# Nanobody mutations against a Serratia bacteriophage protein

Target, a bacteriophage protein from Serratia: MIISEIPLTPNNQRFRISLGGKVVNMCIQWRGVAGWTLDLTDEAGGAMAYGLPLVPGRDLLGQFRHLGINGMLVVASDVTAEEYPTKDNLGIGSHLYFVEV

Starting nanobody, numbered sequentially along its chain: QVQLQESGGGLVQAGGSLRLSCAVSGSNFLIYYMDWYRQAPGKQRELVASLGILDRTYYADSVKGRFTITRDNAKNTVYLQMNSLKPEDTAVYYCHAAAIDLDGDGPAEHYWGQGTQVTVSS

Predicted complex (target, then binder):
């Protein structure tokens, strides 16, 4: 089991990243009351998953195993499993991790 | 199922030290928090120390600098080293774990030990 942090800032951002050997484009956006969300597209811009809320304490890809991403995306704060990332603490007091089994 | 067993509690004089242990056993969940909580008589259970993903630590202000949480992965054991103990540290101490089922997408699952008594006399 290998755990790595996907470094984020408390800003809307997009970047390319390799997740378990699959290269994807990741987009992180603050959506107000909906909180932080994640979009994934393939290298050609094809949709993989849109509008995934950064719900703490669970695998964000649990319903998306068909996407061929070999690993889990987990959001966790420094304090408790239930704390959602806030507008200002993403990447600071709350973190996005990739877990390879 | 994850099972947690605390040990190392006891009676100690103020200014002394104790080390609590929490042995972890069970299935292959991803355990991403190992914590110590405490509960004094008539008070609510409070978080004392947390060891999170990539060994990120948190300490309550009342114990910062005196308590240290560590883990030994070879023994599947988490420790709470308690130094400079005060009578206000008297409580039942509980080991706690938060885990993700590797096959599921549900919320984090929470596991508790039975507790171990720490009593600090003046």

All structures and binding effects here are computed, and none has been tested experimentally.

## CDR3 and CDR1

Trial 1 makes Glu109Lys in CDR3. According to the prediction, this variant binds no differently from the starting design. Neither side chain keeps a steady contact with the target, and the charge reversal is not carried forward.

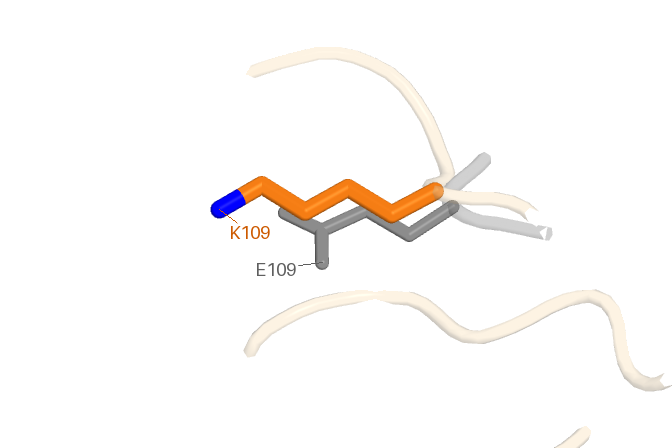
Glu109Lys, with no target residue near enough to draw; close-ups show old side chains in gray, new ones in orange and target residues in blue. Throughout, dashed lines are the polar contacts of just the one model drawn; the discussion ignores those that don't recur across predictions.

Trial 2 pairs Tyr32Val in CDR1 with Asp103Tyr in CDR3, and the binder ends up with better predicted binding. Tyr32 lay against target Gly57, Ala76 and Ala81 and hydrogen-bonded to the Gly57 backbone, whereas valine only grazes Ala76. Asp103 had no steady partner, but Tyr103 forms a backbone hydrogen bond with Arg65 in a target helix. The two effects cannot be separated here, and the pair becomes the current lead.

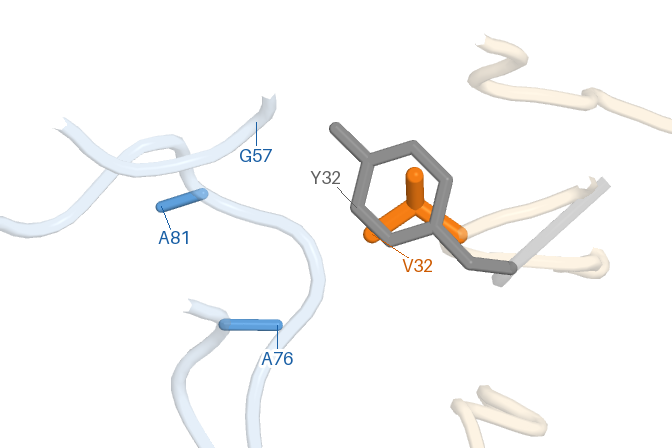
Tyr32Val with target Gly57, Ala76 and Ala81.

Trial 3 combines Tyr33Trp in CDR1 with Leu54Met in CDR2. Predicted affinity is diminished versus the current lead, so both are dropped. Tryptophan gives up tyrosine's hydrogen bonds to target Ser77, bonds to the Val79 backbone instead, and spreads over Gly57, Ala76, Thr80 and Glu82. Methionine retains leucine's contacts with target Ile3 and Tyr97 and adds Ser4. Either mutation could be responsible.

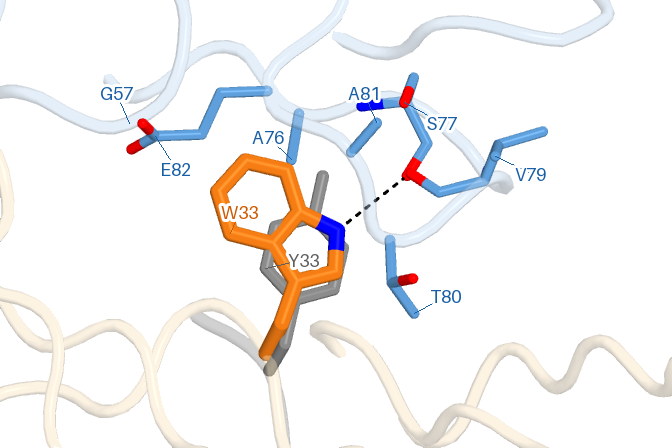
Tyr33Trp with target Gly57, Ala76, Ser77 and Val79 through Glu82.

Trial 4 installs Met34Ile in CDR1 and Ala98Ser in CDR3, giving what is expected to be a superior binder. Neither position touches the target steadily before or after. Elsewhere, binder Asp35 gains a hydrogen bond to target Thr80, and framework Leu47 settles against the same threonine. The mutations may act indirectly by adjusting how this face sits, and both join the current lead.

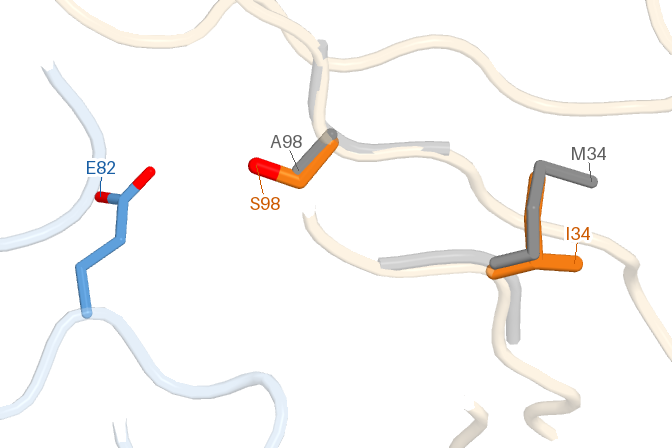
Ala98Ser and Met34Ile with target Glu82.

Trial 5 makes Tyr103Asp and Pro107Val in CDR3. The modeled interface is plausibly as stable as before. Restoring aspartate removes the backbone bond to target Arg65, a bond to Asn70 and packing against Arg65, Gly71, Met72 and Val101. Valine, like proline, only brushes target Gly57 and Arg58. A new backbone bond between binder Gly106 and target Asp59 may compensate, so Tyr103 does not appear indispensable. The current lead is unchanged.

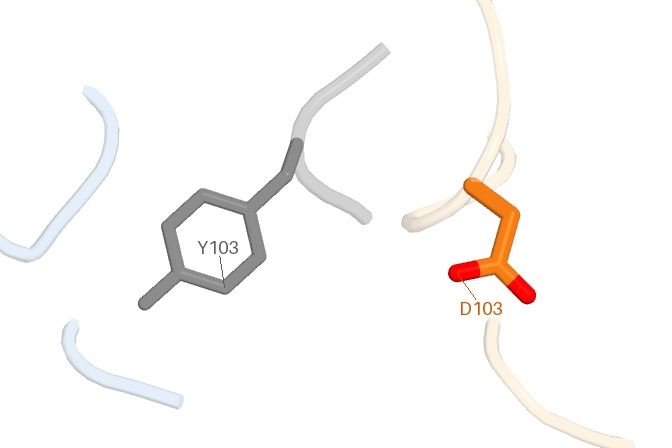
Tyr103Asp, with the old binder laid onto the new pose and no target residue near enough to draw.

## CDR2 and CDR3

Trial 6 makes Leu54Glu in CDR2, and the variant is predicted to bind far worse than the current lead. Leucine rests on the target's strand residues Ile3 and Tyr97. Glutamate still touches Tyr97, but loses Ile3 and brings a negative charge close to target Glu5. Repulsion and lost hydrophobic contact probably both contribute, and leucine stays.

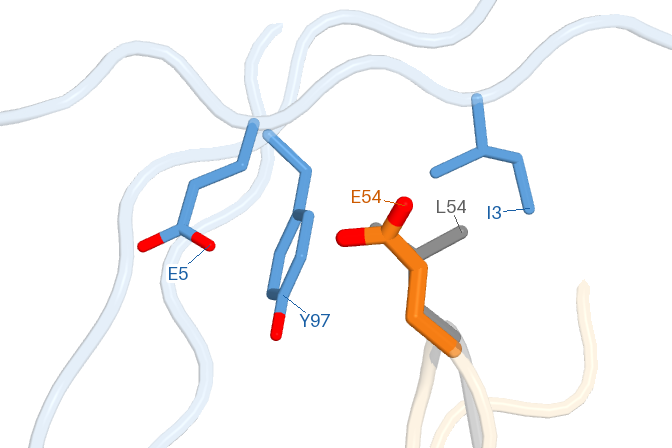
Leu54Glu with target Ile3, Glu5 and Tyr97.

Trial 7 combines Leu54Phe with Ala108Phe in CDR3, and predicted binding ends up far worse. Phe54 keeps target Ile3 and Tyr97 and reaches Ser4. Phe108 preserves alanine's backbone bond and packing with target Gly57 and adds Val74. Meanwhile, binder Tyr103 comes away from target Gly71, Met72 and Val101. One or both rings may be too bulky to leave the loops seated as before, and neither is kept.

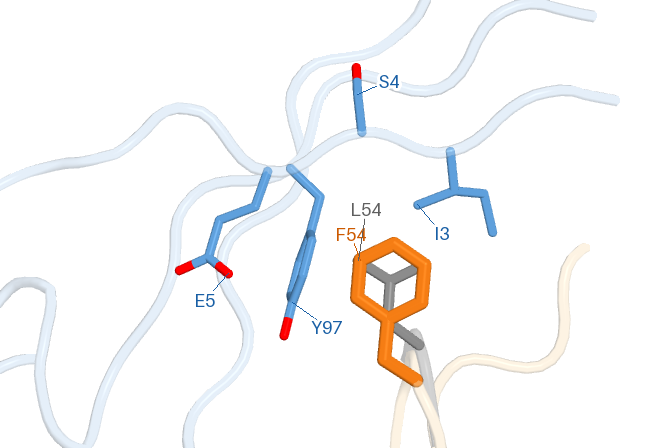
Leu54Phe with target Ile3, Ser4, Glu5 and Tyr97.

Trial 8 makes His96Ser and Gly106Gln in CDR3. Computed affinity remains about that of the current lead. His96 only skims target Thr80, and serine has no steady partner. Position 106 makes glancing contact with target Arg58 as either residue. Both sites seem peripheral, and the pair is set aside.

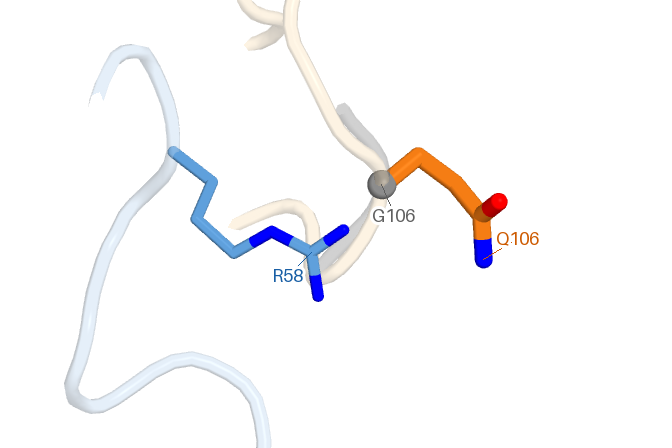
Gly106Gln with target Arg58.

Trial 9 installs Ile53Val and Thr57Arg in CDR2, producing an inferior binder in the model. Valine still meets target Ile3 and Tyr97, though with one carbon fewer than isoleucine. Thr57 grazed target Asp78, but arginine finds no steady partner despite that nearby acid. Binder Asp35 also loses its hold on target Thr80. The cost cannot be assigned to either mutation, and both are discarded.

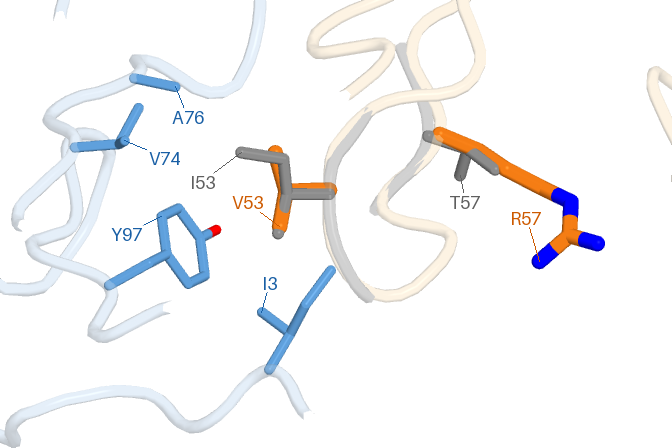
Ile53Val and Thr57Arg with target Ile3, Val74, Ala76 and Tyr97.

## CDR1 and the target loop around Thr80

Trial 10 makes Tyr33Ser, after which the predicted interface is about as stable as before. Tyrosine hydrogen-bonds to the backbones of target Ser77 and Val79 and lies against Val79 and Thr80, while serine hardly reaches Ala81. Binder Asp35 and Leu47 also lose Thr80. The contacts do not explain why these losses cost so little. The current lead keeps Tyr33.

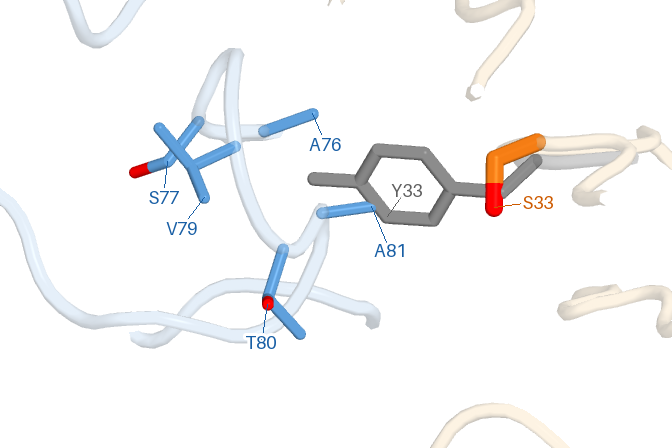
Tyr33Ser with target Ala76, Ser77, Val79, Thr80 and Ala81.

## The target's strands and adjoining loops

Trial 11 makes Arg56Leu in CDR2. According to the prediction, it binds far worse than the current lead. Arginine forms a salt bridge with target Glu5, hydrogen-bonds to His95 and Tyr97, and lies along His95. Leucine can make none of these polar interactions and simply touches target Asp78. The site appears to need a long, positively charged hydrogen-bond donor, and arginine stays.

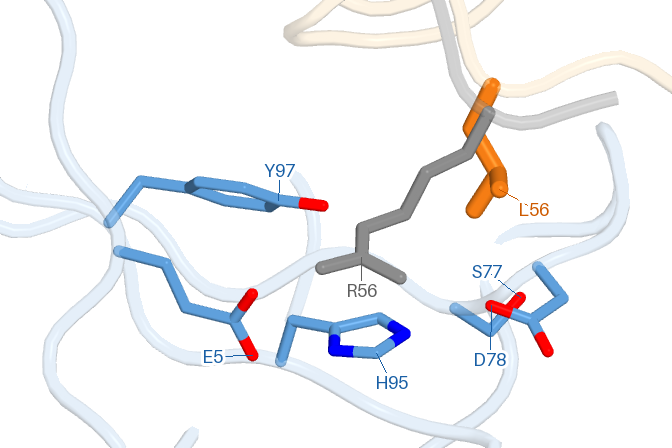
Arg56Leu with target Glu5, Ser77, Asp78, His95 and Tyr97.

Trial 12 pairs Arg56Asn with Ile100Gln in CDR3, and the binder ends up far weaker in the prediction. Asparagine bonds to target Asp78 but abandons Glu5, His95 and Tyr97. Glutamine keeps isoleucine's packing on target Arg58 and Met72 and adds a bond to the Asp59 backbone. Given trial 11, losing arginine could account for the drop, leaving glutamine's own effect unknown. Neither is retained.

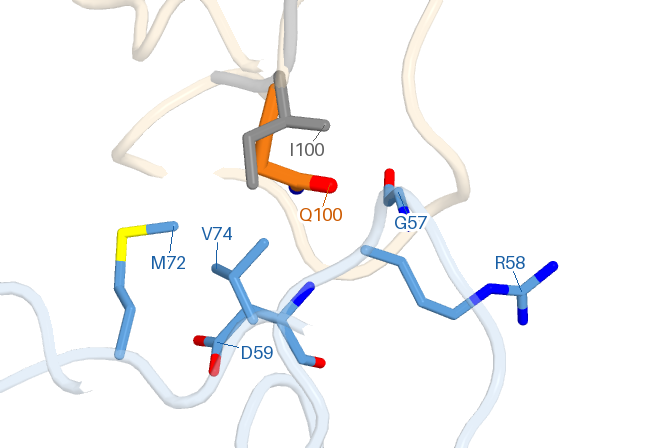
Ile100Gln with target Gly57, Arg58, Asp59, Met72 and Val74.

## CDR3 and neighboring loops

Trial 13 makes Glu109Lys again, now on the current lead. Predicted affinity is improved. Position 109 still has no steady target contact, but binder Ser98 gains a hydrogen bond to target Glu82, and binder Leu30 packs against target Met1. An indirect shift or longer-range electrostatics may be involved. The contrast with trial 1 suggests dependence on the intervening mutations, although the contacts do not settle this. Lys109 joins the current lead.

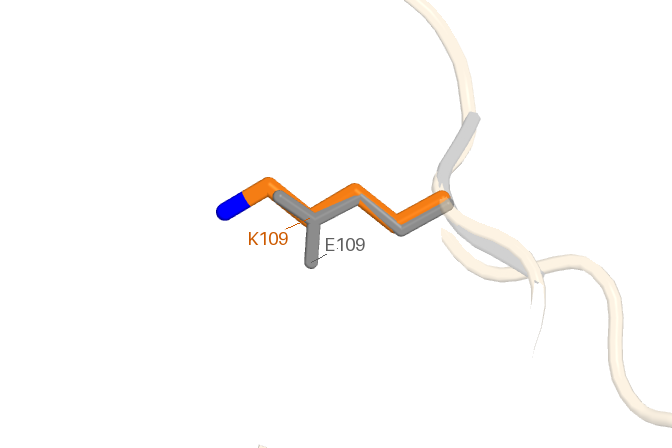
Glu109Lys, with no target residue near enough to draw.

Trial 14 installs Tyr33Leu and Ser98Gly, and the result is expected to be a far inferior binder. Leucine touches target Val79, Thr80 and Ala81 but lacks tyrosine's hydrogen bonds to Ser77 and Val79. Glycine removes the bond to target Glu82 and may loosen CDR3. Since Tyr33Ser was tolerated in an earlier background, losing tyrosine's bonds is an unlikely explanation by itself. Leucine's shape or the glycine may matter more, and both are dropped.

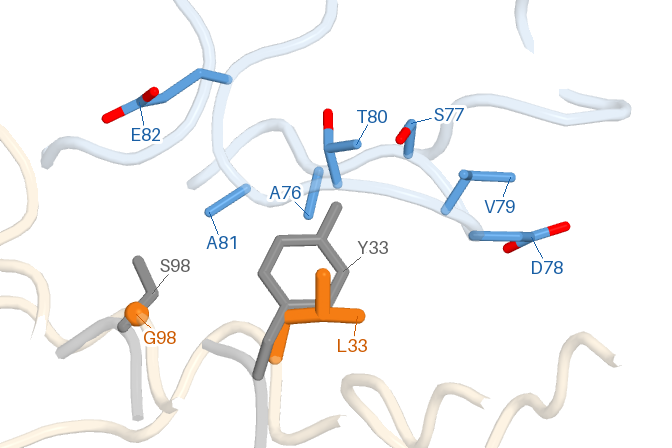
Tyr33Leu and Ser98Gly with target Ala76 through Glu82.

Trial 15 makes Ser50Ala and Ile53Pro in CDR2. The modeled interface is plausibly less stable. Position 50 merely trades a faint contact with target Thr80 for one with Val79. Proline keeps target Tyr97 but loses Ile3, and binder Arg56 loses its bond to target His95. Proline's constrained backbone could reshape the loop, though its effect is not isolated. The current lead stands.

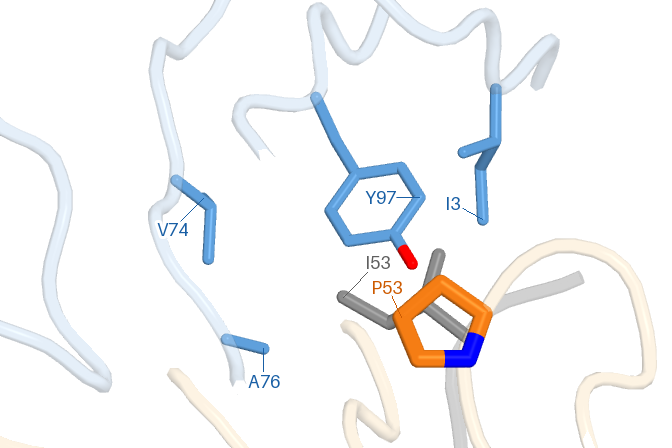
Ile53Pro with target Ile3, Val74, Ala76 and Tyr97.

Trial 16 makes Ile100Asp in CDR3, and the variant is predicted to bind far worse. Isoleucine packs against target Arg58 and Met72. Aspartate only brushes Gly57, Arg58, Asp59 and Val74, forming no salt bridge with the arginine. Binder Leu30 also slips off target Met1 and Met72. A short, charged side chain probably fits this partly hydrophobic surface poorly, and isoleucine stays.

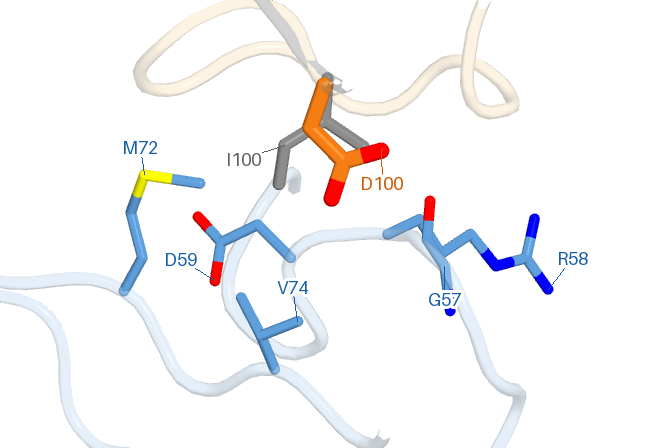
Ile100Asp with target Gly57, Arg58, Asp59, Met72 and Val74.

## The interface as a whole

The best design comes from trial 13 and carries Tyr32Val, Met34Ile, Ala98Ser, Asp103Tyr and Glu109Lys. Its interface is modeled with confidence, and it is predicted to bind far better than the starting nanobody.

Final sequence: QVQLQESGGGLVQAGGSLRLSCAVSGSNFLIVYIDWYRQAPGKQRELVASLGILDRTYYADSVKGRFTITRDNAKNTVYLQMNSLKPEDTAVYYCHASAIDLYGDGPAKHYWGQGTQVTVSS

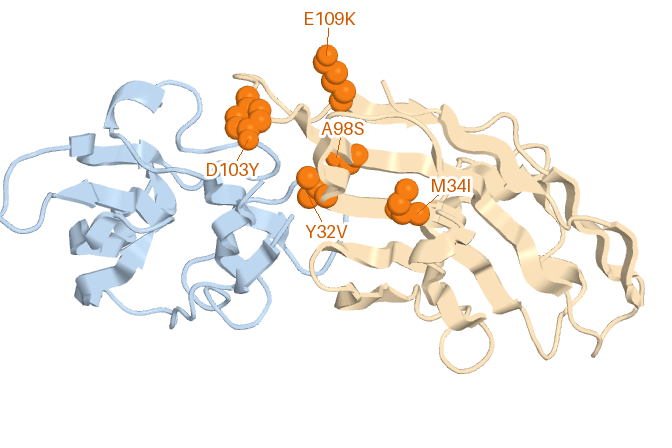
The whole final complex, with the target pale blue, the binder pale orange and side chains that differ from the start as orange spheres.

The predictions most clearly favor three binder residues: Arg56, reaching target Glu5, His95 and Tyr97; Leu54, covering Ile3 and Tyr97; and Ile100, against Arg58 and Met72. These sites seem to want a long positive side chain at 56 and medium-sized aliphatic ones at 54 and 100. Ile53 also looks worth keeping, though it was only changed in combination.

Around this core, binder Leu30 and Leu102 cover a hydrophobic patch at target Met1, while Tyr103, Asp105 and Ala108 hydrogen-bond to target Arg65, Gln63 and Gly57, respectively. Binder Tyr33, Asp35 and Ser98 supply polar contacts along the target's Ser77 to Glu82 stretch, although position 33 also tolerates serine. Favored mutations need not touch the target, as Lys109 and the Ile34 and Ser98 pair show.

The predictions argue against acidic residues at binder positions 54 and 100 and against replacing Arg56. Less firmly, because these came in pairs, they disfavor bulkier side chains at 33, 54 and 108, leucine at 33, proline at 53 and glycine at 98.